The target is the Type I-MYXAN CRISPR-associated protein Cas6/Cmx6 from Pseudomonadota: MGAGHAGLGRAERRPGGRRCRRRIQIGWLYEDHAEAKDIDVSAVSDIQFELKGDALPLDHAWLLYQALLTLAPWLGEEAGLGIHPIQGADTGGGEMILNRRAKLVIRYPAARLPDLEKLSGQSFKVNHHTLTLGKSKVKALTQHTPLYAHTVCTGSEDEQTFTRDILRELDAMDITTRFICGRPQKFFDGEKIATGYSLMLHGLPIEHAIRVQQQGLGLHRKLGCGIFIPHKSITAVGAIDAV

The starting design is a 94-residue minibinder: FLELPPNSPSLRFPGLRFLSADVVRIYFTFVADPDAVRSAVVRQRDDGSFDVRPDVPLSDADRAQVREWAEIIFERVDPSADGDPAHLKLKPLR

The predicted pose of the binder on its target:
Amino acid sequence: MGAGHAGLGRAERRPGGRRCRRRIQIGWLYEDHAEAKDIDVSAVSDIQFELKGDALPLDHAWLLYQALLTLAPWLGEEAGLGIHPIQGADTGGGEMILNRRAKLVIRYPAARLPDLEKLSGQSFKVNHHTLTLGKSKVKALTQHTPLYAHTVCTGSEDEQTFTRDILRELDAMDITTRFICGRPQKFFDGEKIATGYSLMLHGLPIEHAIRVQQQGLGLHRKLGCGIFIPHKSITAVGAIDAV
Amino acid sequence: FLELPPNSPSLRFPGLRFLSADVVRIYFTFVADPDAVRSAVVRQRDDGSFDVRPDVPLSDADRAQVREWAEIIFERVDPSADGDPAHLKLKPLR
């Protein structure tokens, strides 16, 4: 009567089997608590530096990344690390003016925090502009939706190819969302003028919103592409990070 | 927050782009051909009707579905004048 029969050696052994669940595991040991509760939301965070300086080129992403590499060569080793675009006021002459509340924001894997904290107090140049990093602050990723990225680049040169690439990437992440695509934008990627699109993602469950912020979409995270933040107009009360 | 319309049995609706205050490009895929993203440009006319111009032939039922998506989108979203989704606003749900 079978204890040894139900025992082990049978179809259920496997190493890959998920007994767990029938799913899954057990219960909930792992949880259920909703998958959002089981996600390590602190695995990726933002660090925000106060930024002192007068102006930057409007298309500053490549030059900014190169300048930051002189301070921290290891930035190039972190594939998922993101350097947010800096916001400023367009002068009409290819430059933007920074206000007193300007920030440099870097999205980073948690293990790199000590290396990033060393950047405070350091200065760098973008063209003839000297910029200085001040005090830093760690910010958790938002758990609110919808999300917005200033630029997403898939390597495509046209909108139809872009939308196919985005849909494939979202499907590969097992995310169902609806996107709202903006106009094409041009930026220097270090080799050529690339095309990107602004992108809003709507209808994300919280665990999907965390996933897309941690991973980003598309290419060029170091150039400010595919880095998702709270949608400014819809969360206007909390949308001050572009100041 | 924004309640967008569901997919249909034959079409998936992954996203959109506003081209102007009255014109939207709706992306869609046929469920039978999920890797091929298509689009329809939909203009809202002054009389409130919709002009649907797909990039591939659509059945009457699929064309009606795209029109219904556009109707719901314009009912619920106030598009930006500059086409940047960061600047769009949502209308209240009814």
């Amino acid at each position: 009567m079978g204890a040894g029969h139900a025992g082990l050696g049978r179809a259920e052994r496997r190493p890959g089997g998920r007994r767990c669940r029938r799913r899954i595991q057990i219960g909930w040991l792992y949880e259920d608590h909703a998958e959002a509760k089981d996600i390590d939301v602190s695995a990726v965070s933002d660090i925000q530096f106060e930024l002192k300086g007068d102006a930057l080129p409007l298309d500053h992403a490549w030059l900014l990344y190169q300048a930051l590499l002189t301070l921290a060569p290891w930035l190039g080793e972190e594939a998922g690390l993101g350097i947010h675009p800096i916001q400023g006021a367009d002068t009409g002459g290819g430059e933007m003016i920074l206000n007193r509340r300007a920030k440099l924001v870097i999205r980073y894997p948690a293990a790199r925090l000590p290396d990033l904290e060393k950047l405070s107090g350091q200065s760098f140049k973008v063209n003839h502009h000297t910029l200085t990093l001040g005090k830093s602050k760690v910010k958790a990723l938002t758990q609110h939706t919808p999300l917005y990225a200033h630029t997403v680049c898939t390597g495509s040169e046209d909108e139809q190819t872009f939308t196919r690439d985005i849909l494939r990437e979202l499907d590969a992440m097992d995310i169902t969302t609806r996107f709202i695509c903006g106009r094409p934008q041009k930026f220097f990627d270090g080799e050529k003028i690339a095309t990107g699109y602004s992108l809003m993602l709507h209808g994300l469950p919280i665990e999907h919103a965390i996933r897309v912020q941690q991973q980003g979409l598309g290419l060029h995270r170091k150039l400010g592409c595919g880095i998702f933040i709270p949608h400014k107009s819809i969360t206007a009360v909390g949308a001050i990070d572009a100041v | 927050f924004l309640e967008l319309p569901p997919n249909s049995p034959s079409l998936r609706f992954p996203g959109l782009r506003f081209l102007s205050a009255d014109v939207v490009r709706i992306y869609f895929t046929f469920v039978a051909d999920p890797d091929a993203v298509r689009s329809a440009v939909v203009r809202q006319r002054d009389d409130g009707s919709f002009d649907v111009r797909p990039d591939v032939p659509l059945s009457d039922a699929d064309r009606a579905q795209v029109r219904e998506w556009a109707e719901i989108i314009f009912e619920r979203v106030d598009p930006s004048a500059d086409g940047d989704p960061a600047h769009l606003k949502l209308k209240p749900l009814r």

The site centres on a target strand running from R178 to C181. On one side lies a helix bearing E159, Q160, T163, R164 and L167. On the other, Y148, M200, H202 and I234 join I180 in a largely nonpolar patch. Every residue named here with a number above 94 is the target's, and the rest are the binder's.

All structures and effects on binding come from computation, not experiment. Each candidate is made from and compared with the incumbent, the best design so far.

What is your best estimate: does E3→A + P5→V + L88→I strengthen, weaken or preserve binding?

Result: Preserves it, by this prediction, and the starting design remains the incumbent. V5 keeps proline's backbone hydrogen bond to target R178. I88 still rests against I180 but loses I234, while binder L2 gains contacts and L4 loses them, perhaps an even trade.

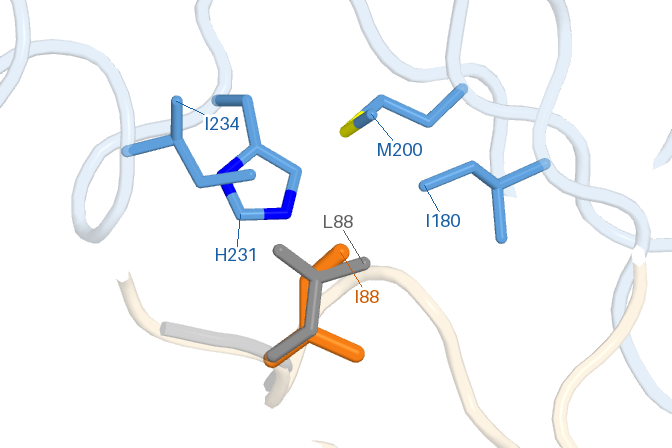
L88→I near target I180, M200, H231 and I234, with the old side chain gray, the new one orange and target residues blue. Throughout, dashed lines are the polar contacts of just the one model drawn; the text follows the consensus of the predictions, so the two can differ.

Is P5→L + P6→R predicted to strengthen or weaken the complex?

Result: Weakens it, in the model. L5 keeps the backbone bond to R178, but R6 finds no lasting partner, and binder F1 and L2 let go of H202. Replacing adjacent prolines may loosen this loop, or the added positive charge may sit poorly near R178.

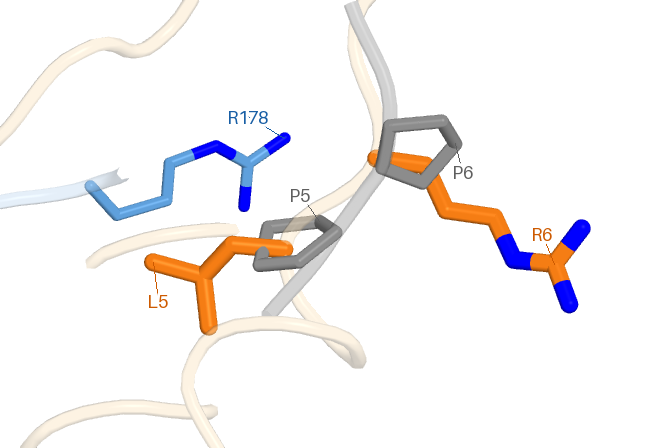
P5→L + P6→R beside target R178.

Is Y27→T + L88→Y bad news for binding?

Result: Yes, very bad news for predicted binding. On the binder's second strand, Y27 hydrogen-bonds to E159 and lies against T163 and F179, whereas the smaller threonine reaches only T163. Y88 keeps I180 but loses I234, and the binder shifts. Losing the ring at 27 is a plausible cause, though neither change is tested alone.

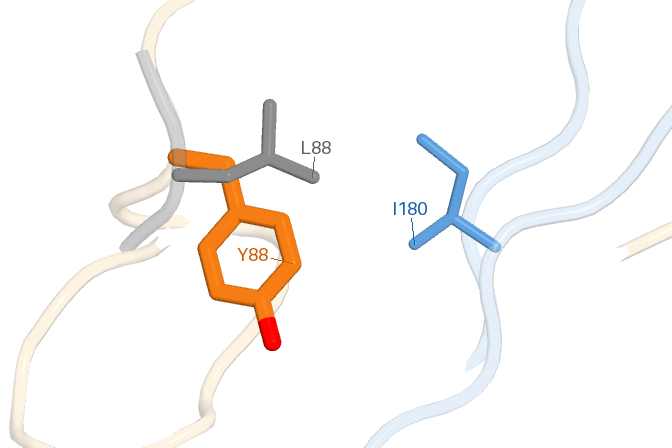
L88→Y beside target I180, with the old binder laid onto the new pose.

Before L2→M + V23→E goes on the order sheet, is it expected to hurt binding?

Result: No, it is predicted to help, and this candidate becomes the incumbent. M2 gives up a backbone bond to H202 and only grazes it, while position 23 has no stable target contact before or after. Binder L4 gains G203, but the contacts do not explain the improvement.

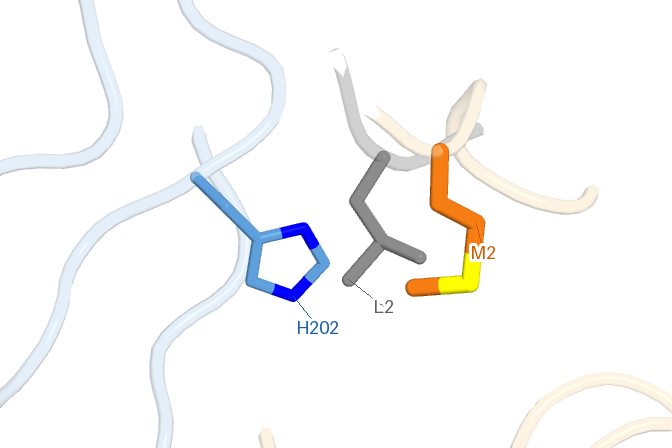
L2→M beside target H202, with the old binder laid onto the new pose.

For F13→Y + R17→L, in which direction, if any, does binding move?

Result: Downward: predicted binding deteriorates. Both positions lie on the binder's first strand. Y13 meets R178 as phenylalanine does. L17 still touches E159 and C181 but cannot make arginine's salt bridge to E159, a loss that probably outweighs removing a like charge near R183.

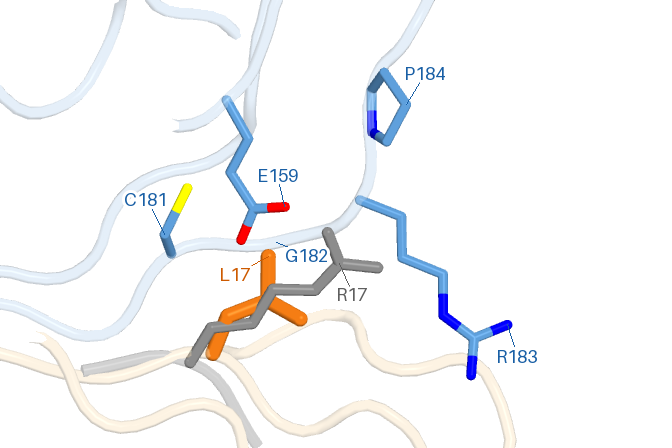
R17→L among target E159, C181, G182 and R183.

Would you estimate that L19→F + R25→T + D82→N strengthens, weakens or preserves binding?

Result: Weakens it greatly, by this prediction. T25, on the second strand, loses the salt bridge to E159. Loop residue N82 loses the backbone bond to R183, and F19 lacks leucine's faint contact there. The binder also moves, so the cost may be shared among several losses.

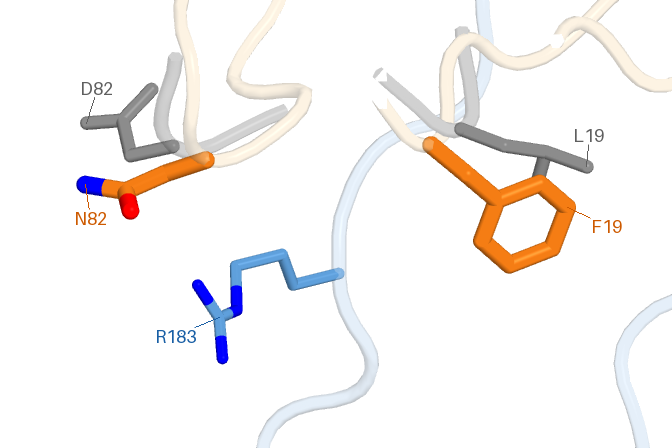
D82→N + L19→F around target R183.

Does Y27→E + R76→V + L88→E strengthen or weaken the modelled complex?

Result: Weakens it severely, in the model, and the binder cannot be placed reliably. Judging from the old contacts, E27 would face acidic E159, and E88 would put a charge against nonpolar I180 and I234. R76, in the binder's helix, has no regular target contact to lose.

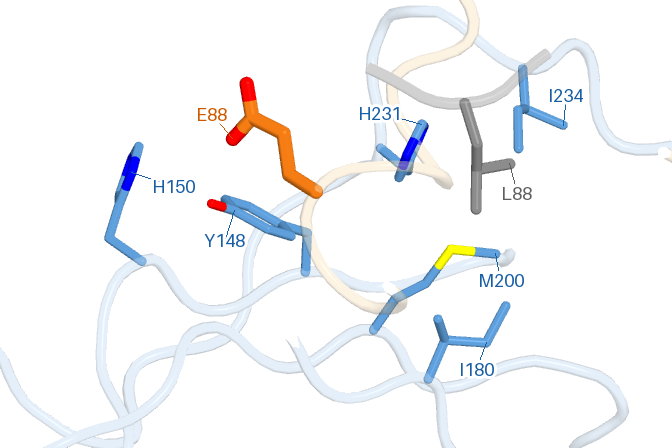
L88→E near target I180, M200 and I234, with the candidate laid onto the earlier design's pose.

Would P85→A + L93→F be bad news for binding?

Result: Yes, binding is predicted to fall. Loop residue P85 nestles among Y148, I180, C181, G182, S198 and M200. In a shifted pose, alanine packs against only Y148 and S198, though it adds a backbone bond to S198. Position 93 stays off the target, so the lost packing is the likelier cause.

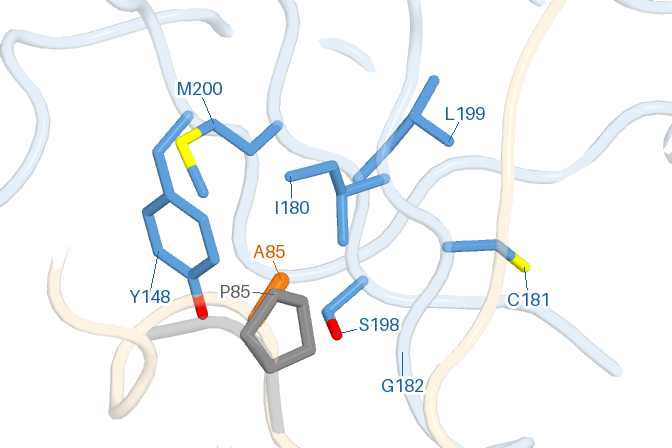
P85→A among target Y148, I180, S198 and M200.

Before ordering P5→L + P14→N + D55→N, should you expect it to hurt binding?

Result: No, it helps in the prediction, and this candidate becomes the incumbent. L5 and N14 retain their backbone bonds to R178 and F179 respectively, and N55 brushes Q160. The binder resettles, with F1 reaching I180 and M2 engaging R178 as L4 leaves it. That rearrangement may explain the gain, but no single change can be credited.

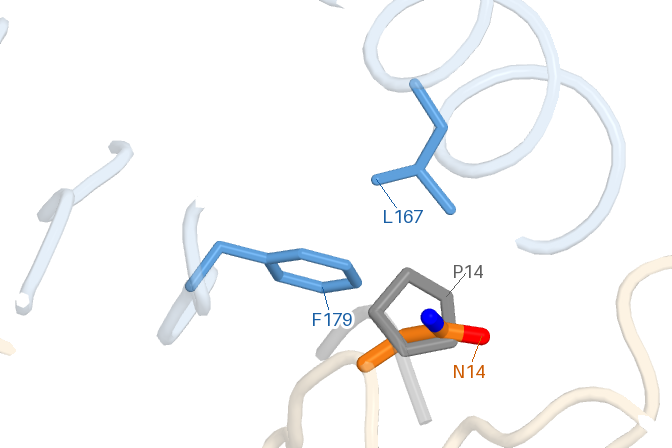
P14→N beside target L167 and F179.

For L16→E + R25→L + G83→V, what is the direction of any effect on binding?

Result: Downward: computed binding deteriorates. E16 gains a salt bridge to R178 but loses the backbone pairing with F179 that helps join the binder's first strand to the target's. L25 forfeits the E159 salt bridge, and V83 loses glycine's light contacts. The new charge pair apparently cannot compensate.

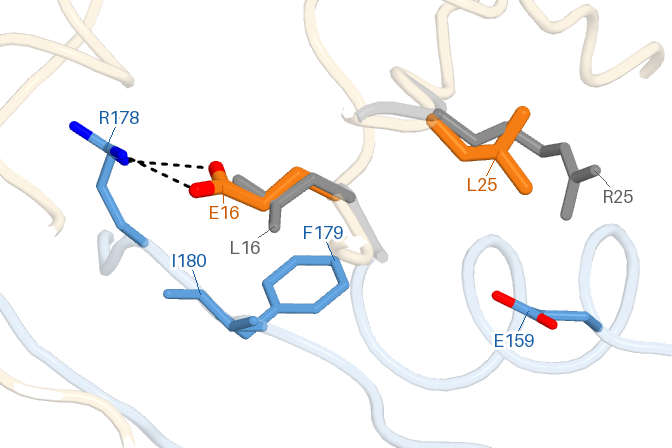
L16→E + R25→L near target E159, R178, F179 and I180, with the old binder laid onto the new pose.

By your estimate, does L16→Q + V37→D strengthen, weaken or preserve binding?

Result: Weakens it, as computed. Q16 keeps leucine's backbone pairing and its I180 contact. Loop residue D37 stays against R164 but loses L167 and the backbone bond to Q160, while binder F1 and M2 leave I180. One or both positions may prefer a nonpolar side chain.

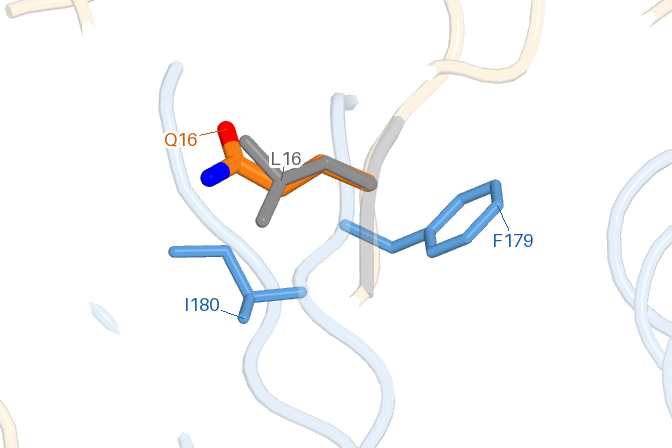
L16→Q beside target F179 and I180.

Does Y27→W + S39→G strengthen or weaken the complex?

Result: Does neither, in the prediction, so the incumbent stays. Tryptophan reproduces tyrosine's hydrogen bond to E159 and its packing against the target helix and F179, suggesting that another aromatic donor can serve. G39 loses a hydrogen bond to Q160, but binder N55 gains one.

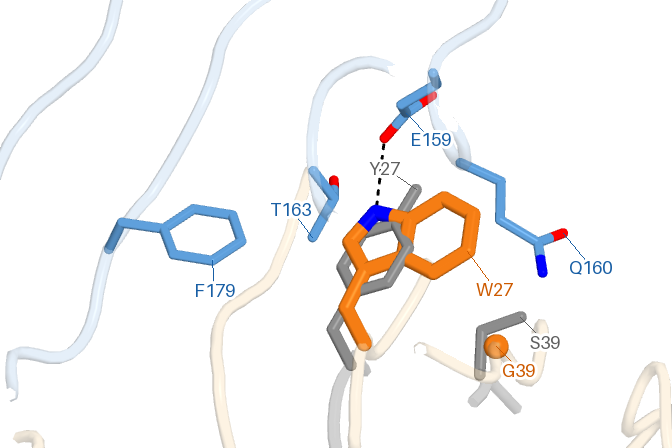
Y27→W + S39→G against target E159, Q160, T163 and F179.

Does E3→D + F13→W + L93→Q spell bad news for binding?

Result: Yes, predicted binding is weaker. D3 forms a salt bridge with R178, W13 extends from R178 to H202, and Q93 stays off the target. However, binder M2 loses R178 and F1 loses I180, so the new contacts may displace more useful ones.

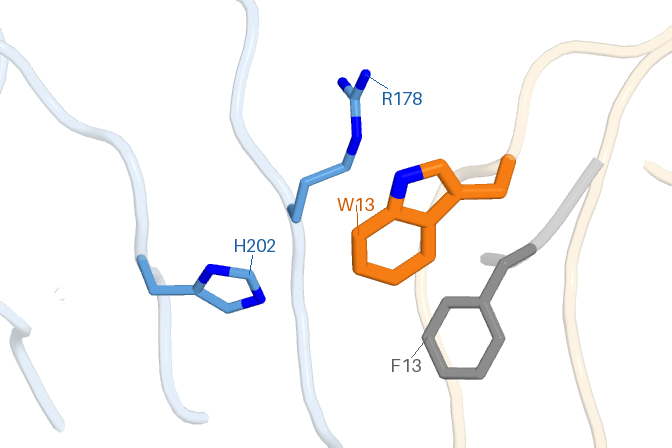
F13→W beside target R178 and H202.

If N7→D + D46→P goes on the order sheet, should binding be expected to suffer?

Result: No, it is predicted to be essentially neutral, and it is not carried forward. Loop position 7 trades a hydrogen bond to R178 for a salt bridge, whose benefit may be offset by the cost of shedding water. Position 46 has no lasting target contact either way.

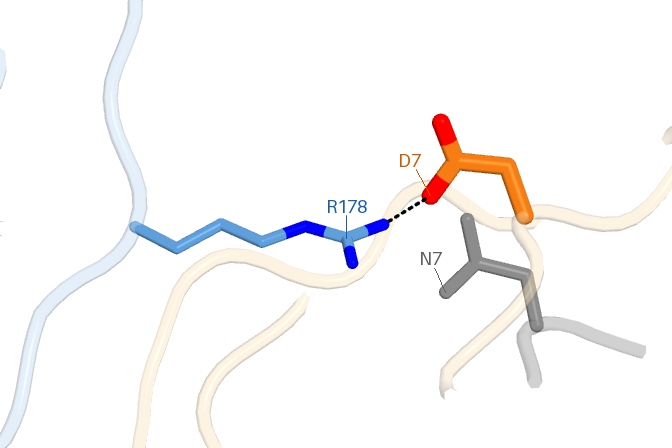
N7→D beside target R178.

For N14→D + L93→Q, which way, if any, does binding move?

Result: No directional change is predicted, and the incumbent stays. D14 keeps the L167 contact and the pairing with F179, and Q93 remains uninvolved. Proline, asparagine and aspartate all make that pairing, which suggests that position 14 works mainly through its backbone.

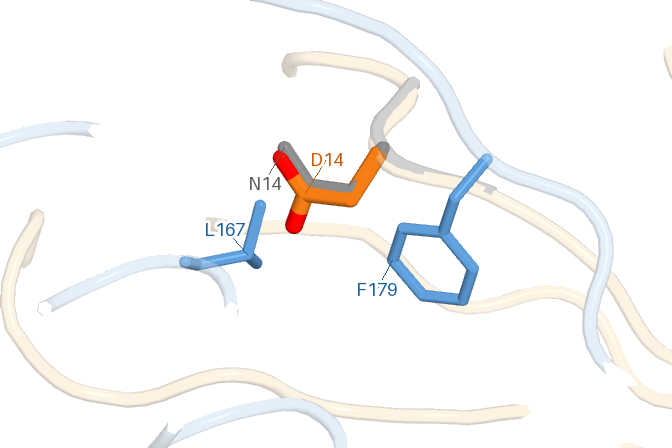
N14→D beside target L167 and F179.

What is your estimate for L16→E + Y27→K + V37→W: stronger, weaker or preserved binding?

Result: Far weaker, by this prediction. E16 and K27 form salt bridges with R178 and E159 respectively, and W37 lies along the target helix. But the binder shifts, position 16 loses its backbone pairing, and the aromatic packing at 27 disappears. Charge matching seems a poor substitute for that fit.

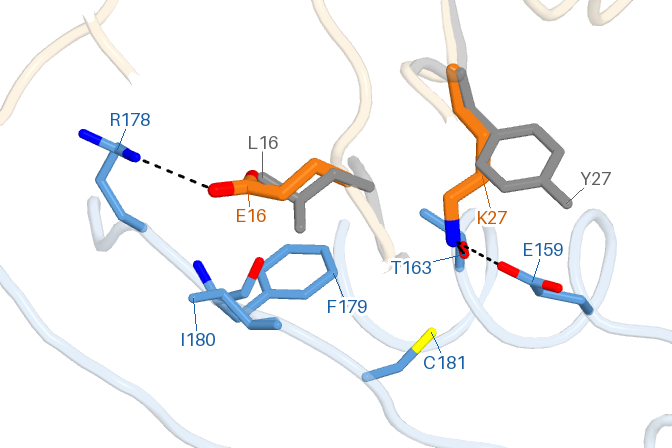
Y27→K + L16→E near target E159, T163 and R178 to C181, with the old binder laid onto the new pose.

Should R17→N + Y27→S strengthen or weaken the complex?

Result: Weakens it greatly, in the model. Neither shorter side chain holds on to the target, so their bonds to E159 and their packing vanish. Binder V37 and S39 also lose their bonds to Q160, suggesting a looser grip on the helix.

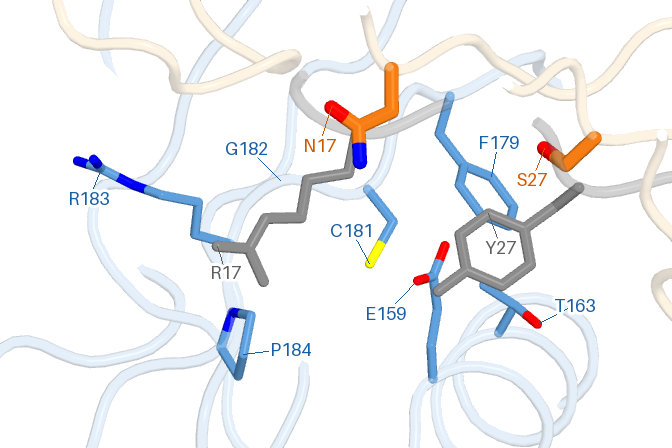
R17→N + Y27→S near target E159, T163, F179, C181 and R183.

The best design carries L2→M + P5→L + P14→N + V23→E + D55→N. It has a confidently modelled interface and is predicted to bind far better than the start: FMELLPNSPSLRFNGLRFLSADEVRIYFTFVADPDAVRSAVVRQRDDGSFDVRPNVPLSDADRAQVREWAEIIFERVDPSADGDPAHLKLKPLR

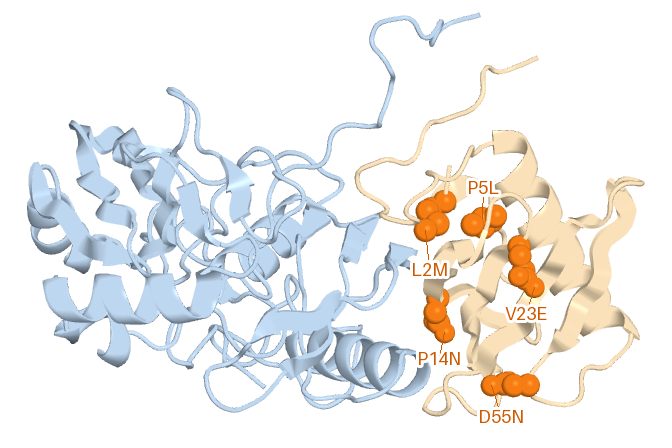
The final complex, with the target pale blue, the binder pale orange and side chains that differ from the start as orange spheres.

The predictions favor a binder that pairs its backbone at positions 14 and 16 with target F179 and C181. Position 14 accepts varied side chains, while the best designs keep leucine at 16 against I180. Around target E159, they favor arginines at 17 and 25 and a hydrogen-bonding aromatic, tyrosine or tryptophan, at 27, with valine at 37 further along the helix. Over the nonpolar patch, they favor proline at 85, leucine or isoleucine at 88, and hydrophobic residues at 1 and 2.

The predictions argue against small or charged residues at 27, removing the salt bridges to E159, shrinking P85, and gaining a salt bridge to R178 at the expense of strand pairing or packing. Because every candidate combines changes, these preferences for individual positions remain inferences.